Mutations in a minibinder against a Rhizobiaceae polyketide cyclase

Target, the polyketide cyclase (possibly a single domain): MTAKYQLQIVREFDVAAEKLFKVWTTPERYGEWFCPLPWKVTEARMDLRAGGSSMIVMEGPNGERFENPGIYLEVIPNKKLVFTDAYTSAWVPSEKPFMTGIIEFEDLGNGRSRYTATALHWSEEDMETHKQMGFEEGWGVVAGQMADIAKTF

Starting binder, 69 residues: MNEKEYEELKEEAAELARERFGDENSFILDAILKYIESASPEELKLLIRVLRRGLPGPFVYFLVQLRER

In silico complex, binder last:
């Protein structure tokens, strides 16, 4: 199924799918891969279930603090995560939702995996803005960082 | 685009950036203002769209840094 306003990367990695899923679901390790320097993830909290809330706090070098709340829509162990910024917690709508993320992890056998990361948007304008901001480059860099962490498991 | 129109884009981008980030000397605001000084008209239009949309500060910062200024 393809949504009207989606962007997607697909990558194959020499690391097992369950290890990639573990990176996404280990909040203590988010500071090692989730955002590029000079930003740091200083807090990550996750209630990994449908309707469970998430919070990722990023801090800049001068103490700037940005909270990124959201919820999970679907959690399938070792296979799939779906999350959105359309809610700040269950039943509390966000003021300016931007995207729903779909992360899929496929076991290819022999310690290899296929990683598919999809962003769904509510409008063509938001999708084009995200694309022009460098979605493929940014999400690709983060995916490589994720895979490097996964190989340490 | 003529010089007057280009300067108007710069002024609009700067005003929006100060509205979003101007209640402190943040490195985000400084980075945006520096980027505005040499951004092309197309880059300014994108930045204005991003600022008006209200995307989170780290996303705005990545935009202005990924463009290598």
């Amino acid at each position: 199924m393809t949504a009207k306003y989606q962007l997607q990367i697909v990558r194959e990695f020499d690391v097992a799918a369950e290890k990639l899923f573990k990176v996404w679901t280990t909040p203590e390790r988010y500071g090692e891969w989730f955002c590029p320097l000079p930003w740091k993830v200083t807090e990550a909290r996750m209630d990994l279930r449908a309707g469970g809330s998430s919070m990722i706090v990023m801090e800049g070098p001068n103490g700037e603090r940005f909270e990124n709340p959201g919820i999970y829509l679907e959690v399938i162990p070792n296979k799939k995560l779906v999350f959105t910024d359309a809610y700040t917690s269950a039943w509390v709508p966000s003021e300016k939702p931007f995207m729903t993320g779909i992360i899929e992890f496929e076991d290819l056998g022999n310690g290899r995996s296929r990683y598919t990361a999809t962003a769904l948007h509510w409008s063509e304008e938001d999708m084009e803005t995200h694309k022009q901001m460098g979605f493929e480059e940014g999400w690709g860099v983060v995916a490589g960082q994720m895979a490097d962490i996964a190989k340490t498991f | 685009m003529n010089e007057k129109e280009y300067e108007e884009l710069k002024e609009e981008a700067a005003e929006l950036a100060r509205e979003r980030f101007g209640d402190e000397n943040s490195f985000i605001l400084d980075a945006i203002l520096k980027y505005i000084e040499s951004a092309s008209p197309e880059e300014l239009k994108l930045l204005i769209r991003v600022l008006r949309r209200g995307l989170p500060g780290p996303f705005v910062y990545f935009l202005v840094q990924l463009r290598e200024r």

The site on the target included loop residues Pro36 to Trp39, Pro61, Asn62 and Phe98, strand residues Met58, Glu64 and Phe66, and helical residues between Glu125 and Val142. The starting binder met it mainly with its second, third and fourth helices. All structures and binding effects were computed rather than measured, and may be mistaken.

Mutant 1 changed Arg53 to Gly, Pro58 to Lys and Arg67 to Phe. Binder Arg53 had formed a salt bridge with target Asp126, Pro58 had rested against target Trp39, Met58 and Phe66, and both arginines had hydrogen-bonded to target backbone. Predicted affinity decreased, and the starting design remained the current lead. No reliable pose emerged. Lost polar anchors or a charge in a hydrophobic patch could each have been responsible.

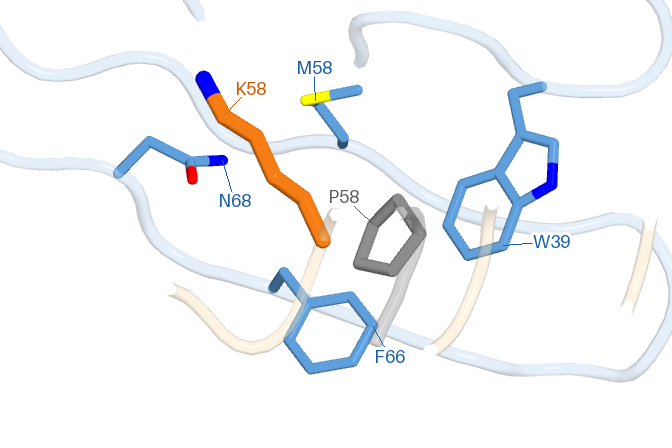
Pro58 to Lys near target Trp39, Met58, Phe66 and Asn68, with the old side chain gray, the new one orange and target residues blue. The close-ups each come from a single predicted structure, whose polar contacts are dashed; some don't hold up in repeat predictions, and the text doesn't count them.

Mutant 2 changed Gly57 to Ile in the fourth helix, where the glycine had only grazed target Phe66. It ranked higher and became the current lead. The isoleucine lay against target Trp39 and Glu64, probably filling space beside the indole ring that glycine had left empty.

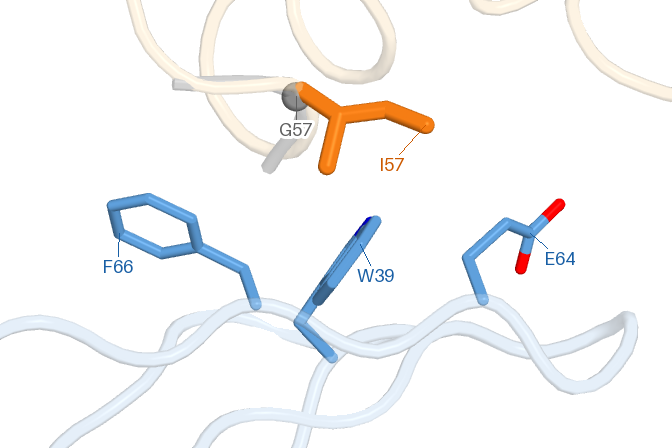
Gly57 to Ile, with target Trp39, Glu64 and Phe66.

Mutant 3 changed Pro58 to Ile at the contact with target Trp39, Met58 and Phe66. Computed binding was essentially unchanged, and the mutation was not kept. Isoleucine touched the same three residues, suggesting that another nonpolar side chain could stand in for the proline ring.

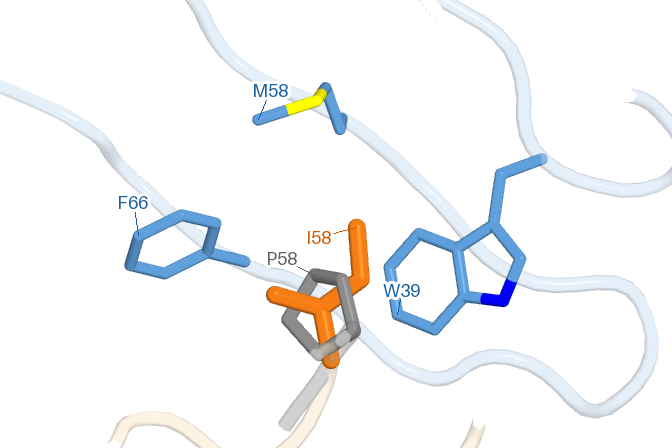
Pro58 to Ile, with target Trp39, Met58 and Phe66.

Mutant 4 changed Phe59 to His, Val60 to Ile and Tyr61 to Val, all in the fourth helix. Phe59 had contacted target Phe98 and Met133, while Val60 had no stable partner. Tyr61 had touched target Trp39, Pro61 and Glu64 and hydrogen-bonded to Asn62. Predicted affinity increased, and all three were carried forward. The pose shifted: His59 kept target Phe98, Ile60 brushed Met133, and Val61 met Pro36 and Trp39. Binder Phe21 also reached target Phe66, and binder Asn25 gained a backbone hydrogen bond with target Asn62. Smaller side chains may have let the binder settle differently, though no mutation was tested alone.

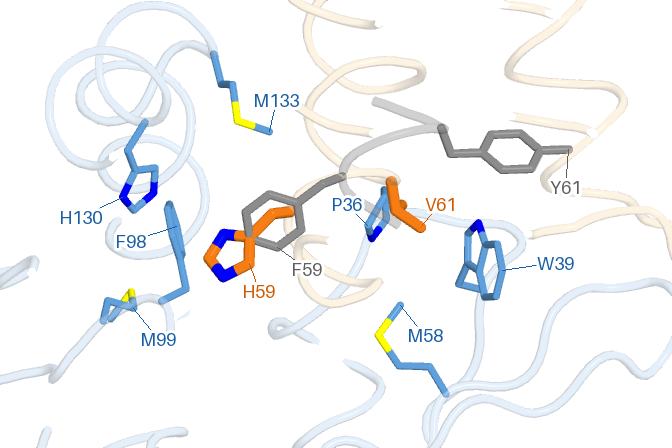
Tyr61 to Val and Phe59 to His, with target residues including Pro36, Trp39, Phe98 and Met133.

Mutant 5 changed Ile28 to Lys, Val50 to Ala and Val61 to Ala. These residues had covered, respectively, target Trp39 and Phe66, Met133, and Pro36 and Trp39. Computed binding went down sharply, and the current lead stood. The binder had no dependable placement, plausibly because three hydrophobic contacts were shrunk or given a charge at once.

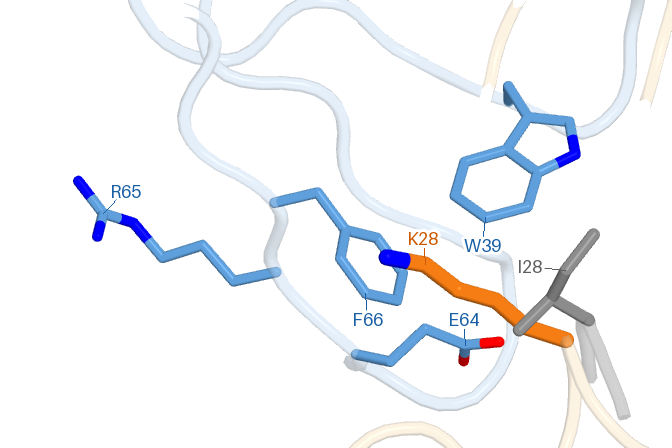
Ile28 to Lys, laid onto the earlier design's pose, with target Trp39, Glu64, Arg65 and Phe66.

Mutant 6 changed Phe21 to Leu in the first helix, where the ring had leaned on target Phe66. This mutant ranked far lower and was dropped. It yielded no trustworthy pose. Since leucine is also hydrophobic, the size or flat shape of phenylalanine probably mattered, either against the target or within the binder's fold.

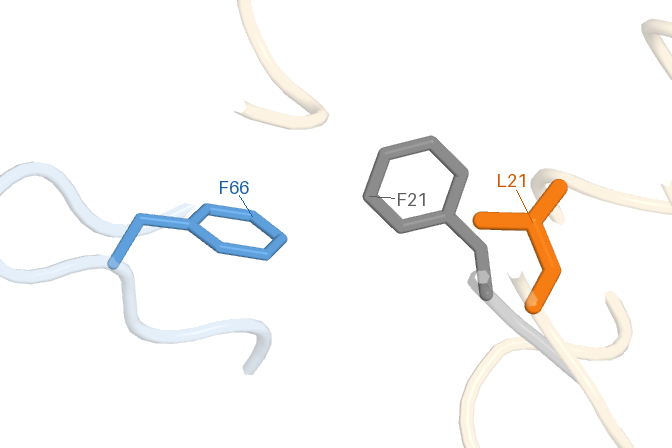
Phe21 to Leu, with target Phe66.

Mutant 7 changed Leu66 to Met in the fourth helix, at a contact with target Pro36. A large increase in predicted affinity made it the current lead. Methionine kept that contact, while binder Phe62 reached target Glu137. Binder Glu68 gained a backbone hydrogen bond with the same glutamate, despite their like charges. The flexible, unbranched side chain may have let this end of the helix seat more closely.

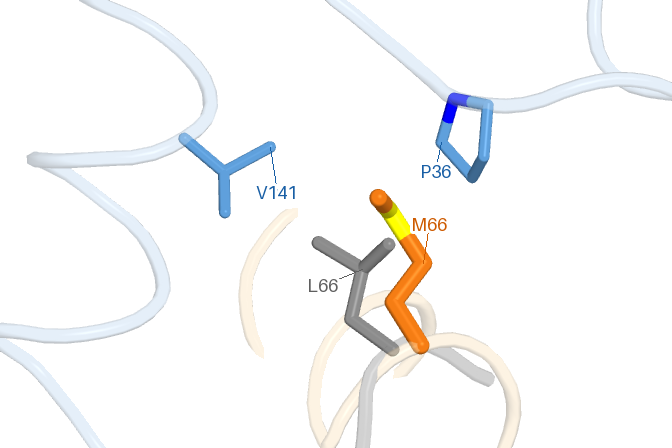
Leu66 to Met, with target Pro36 and Val141.

Mutant 8 changed Leu46 to Ile, Leu63 to Tyr and Gln65 to Asn. Both leucines had touched target Met133, Leu46 also met Gln132, and Gln65 had hydrogen-bonded to target Trp39. Computed binding went down steeply, and none was retained. Tyr63 still reached target Met133, but Ile46 did not. Asn65 touched target Pro36 and lacked the hydrogen bond, perhaps being too short, and binder Met66 lost Pro36. Any of these changes could have contributed.

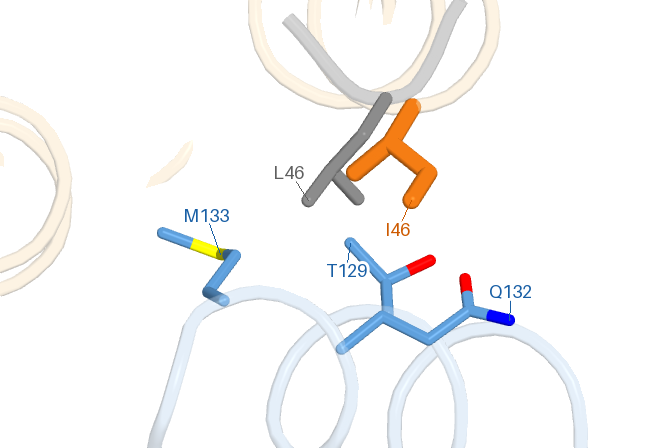
Leu46 to Ile, with target Thr129, Gln132 and Met133.

Mutant 9 changed Gln65 to Tyr, again replacing the hydrogen-bond partner of target Trp39. It ranked much lower than the current lead and was discarded. Tyrosine spread over target Pro36, Pro38 and Trp39 without forming the bond, and binder Phe62 left target Gly134, Glu137 and Gly138. Extra ring contact apparently could not offset the lost bond and the disturbed packing.

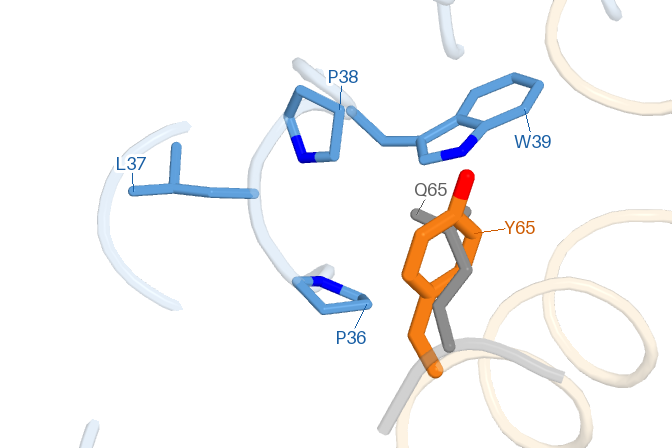
Gln65 to Tyr, with target Pro36, Leu37, Pro38 and Trp39.

Mutant 10 changed Phe62 to Thr, where the ring had lain along target Gly134, Glu137 and Gly138. Predicted affinity decreased greatly, so phenylalanine stayed. Threonine made no lasting contact, and binder Met66 and Glu68 lost target Pro36 and Glu137, respectively. Glycines leave an open patch on a helix, which a broad ring could probably cover but a short side chain could not.

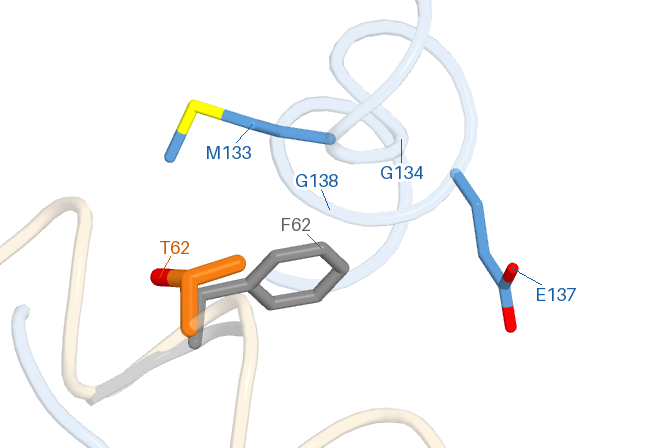
Phe62 to Thr, with target Met133, Gly134, Glu137 and Gly138.

Mutant 11 changed Leu46 to Met, Gly54 to Ala and Leu55 to Tyr. Leu46 had contacted target Gln132 and Met133. In the binder's loop, Gly54 had skimmed target Lys96, and Leu55 had sat against Phe98 and Met133. The combination ranked far lower and was set aside. No convincing complex was obtained. Tyrosine may have been too bulky, or the loop may have needed glycine's flexibility, but the effects were not separated.

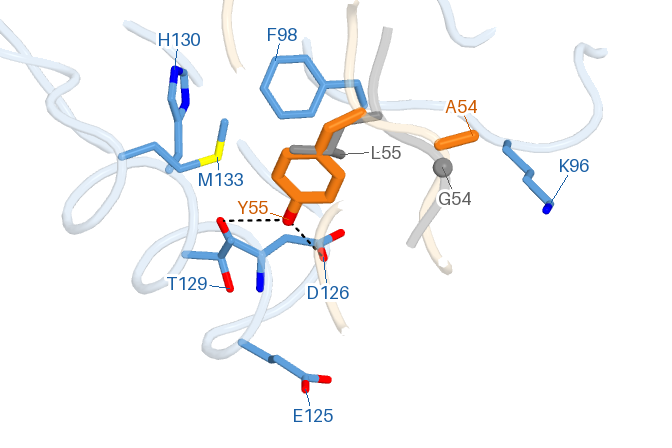
Leu55 to Tyr and Gly54 to Ala, with target residues including Lys96, Phe98 and Met133.

Mutant 12 changed Ser26 to Pro, Phe27 to Tyr and Tyr35 to Met. Ser26 had lightly touched target Asn62 and Glu64, and Tyr35 had no stable partner. Phe27 had covered target Pro38, Trp39 and Pro61, with a backbone hydrogen bond to Glu64. Computed binding went down markedly, leaving the current lead in place. Tyr27 kept those contacts, and Pro26 pressed against target Asn62 and Glu64. However, binder Asn25 and Ile28 lost their backbone hydrogen bonds to that pair, and Phe21 lost target Phe66. Proline may have distorted the binder's loop.

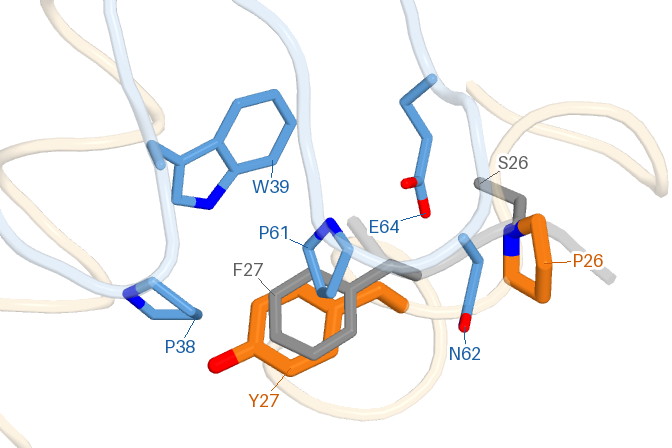
Phe27 to Tyr and Ser26 to Pro, with target Pro38, Trp39, Pro61, Asn62 and Glu64.

Mutant 13 changed Phe21 to Trp, Arg49 to Gln and Met66 to Phe. The original residues had, in order, touched target Phe66, hydrogen-bonded to Thr129 and Gln132, and touched Pro36. Predicted affinity decreased substantially, and the mutant was abandoned. Its pose could not be settled. Larger rings may have crowded two close-fitting sites, and glutamine may have lacked arginine's reach.

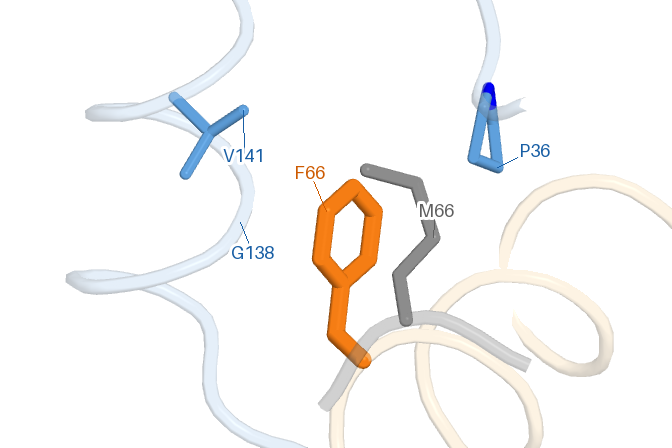
Met66 to Phe, with target Pro36, Gly138 and Val141.

Mutant 14 changed Leu55 to Ile, Pro58 to Ile and Gln65 to Glu. Leu55 had contacted target Phe98 and Met133, Pro58 now lay against Phe34, Met58 and Asn68, and Gln65 had bonded to Trp39. Computed binding went up, giving a new current lead. Ile55 kept both partners, Ile58 kept only target Met58, and Glu65 preserved the hydrogen bond while adding contact with Pro36 and Trp39. Glutamate has glutamine's length and can accept a bond from the indole NH, which may explain its fit where Asn and Tyr lost the bond. The gain could not be assigned to one mutation.

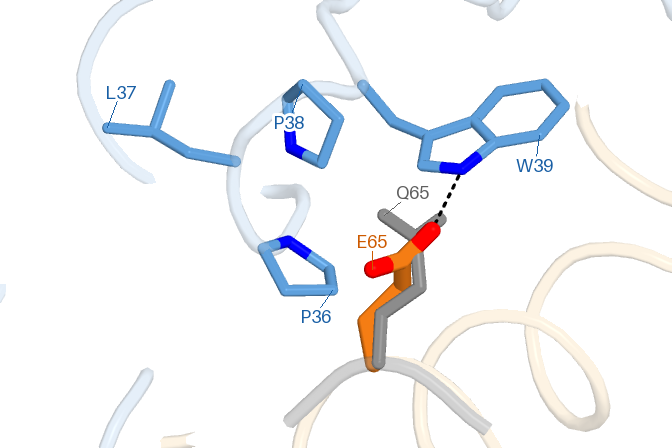
Gln65 to Glu, with target Pro36, Leu37, Pro38 and Trp39.

Mutant 15 changed Asn25 to Leu, Phe27 to Tyr and Leu63 to Met. Asn25 and Phe27 had made backbone hydrogen bonds with target Asn62 and Glu64, the ring had covered Pro38, Trp39, Pro61 and Asn62, and Leu63 had touched Met133. It ranked about level with the current lead and was not adopted. All these contacts persisted, as backbone bonds can when side chains change. This suggested that Tyr27 was not the main liability in mutant 12.

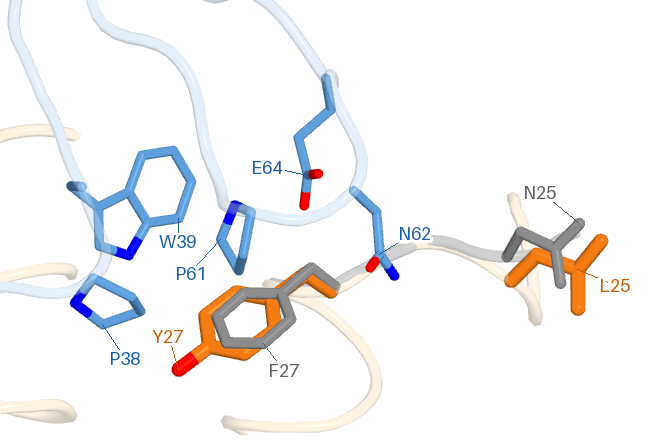
Phe27 to Tyr and Asn25 to Leu, with target Pro38, Trp39, Pro61, Asn62 and Glu64.

Mutant 16 changed Ser26 to Ala, Phe27 to Ile and Ile58 to Gln. Ser26 had grazed target Asn62 and Glu64, Phe27 had spanned Pro38, Trp39, Pro61 and Asn62, and Ile58 had touched Met58. The result was a large decrease in predicted affinity, and the current lead was kept. Ile27 reached only target Asn62 and Glu64, Ala26 had no stable contact, and Gln58 met target Met58 and Asn68. Binder residues 27 and 28 both lost their backbone bonds to target Glu64. Removing the ring was a plausible cause, although mutant 12 had also replaced Ser26 and lost the Ile28 bond.

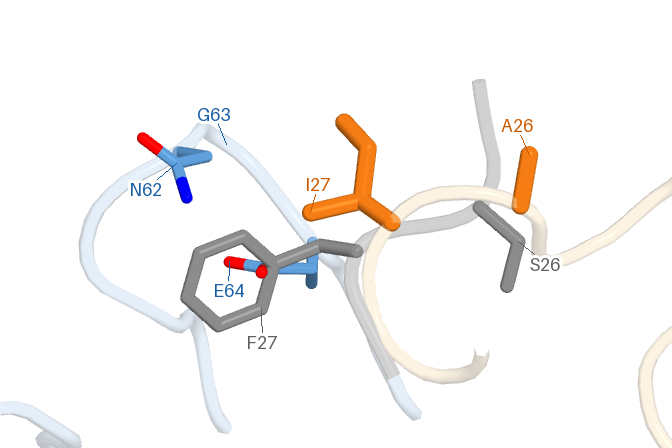
Phe27 to Ile and Ser26 to Ala, with the old binder laid onto the new pose beside target Asn62, Gly63 and Glu64.

Mutant 14 was the best design overall, ranking far higher than the start with a confidently predicted interface. It carried Leu55 to Ile, Gly57 to Ile, Pro58 to Ile, Phe59 to His, Val60 to Ile, Tyr61 to Val, Gln65 to Glu and Leu66 to Met.

Final binder: MNEKEYEELKEEAAELARERFGDENSFILDAILKYIESASPEELKLLIRVLRRGIPIIHIVFLVEMRER

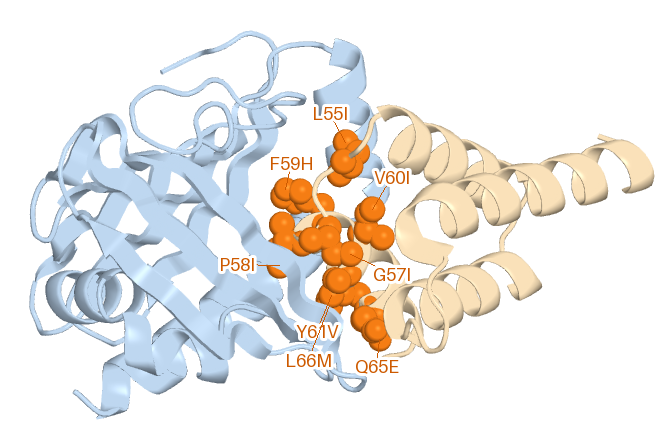
The final complex, with the target pale blue, the binder pale orange and side chains that differ from the start as orange spheres.

The predictions favored a largely hydrophobic interface centered on the binder's fourth helix. Single mutations supported Ile57 near target Trp39 and Phe66, a broad ring at binder position 62 over target Gly138, a flexible Met66 by target Pro36, and Phe21 against target Phe66. Binder position 65 suited Gln or Glu, both of which hydrogen-bonded to target Trp39, and position 58 accepted Pro or Ile.

Combined mutations gave weaker support for Phe or Tyr at binder position 27 and for aliphatic residues at 28, 46, 50, 55, 61 and 63, facing mainly target Trp39 and Met133. Binder Arg49 and Arg53 supplied polar anchors to target Thr129, Gln132 and Asp126. The predictions disfavored shrinking binder Phe21 or Phe62 and placing Tyr at 65. Less certainly, they argued against lysine at binder positions 28 and 58, and against changes that broke the backbone hydrogen bonds to target Asn62 and Glu64.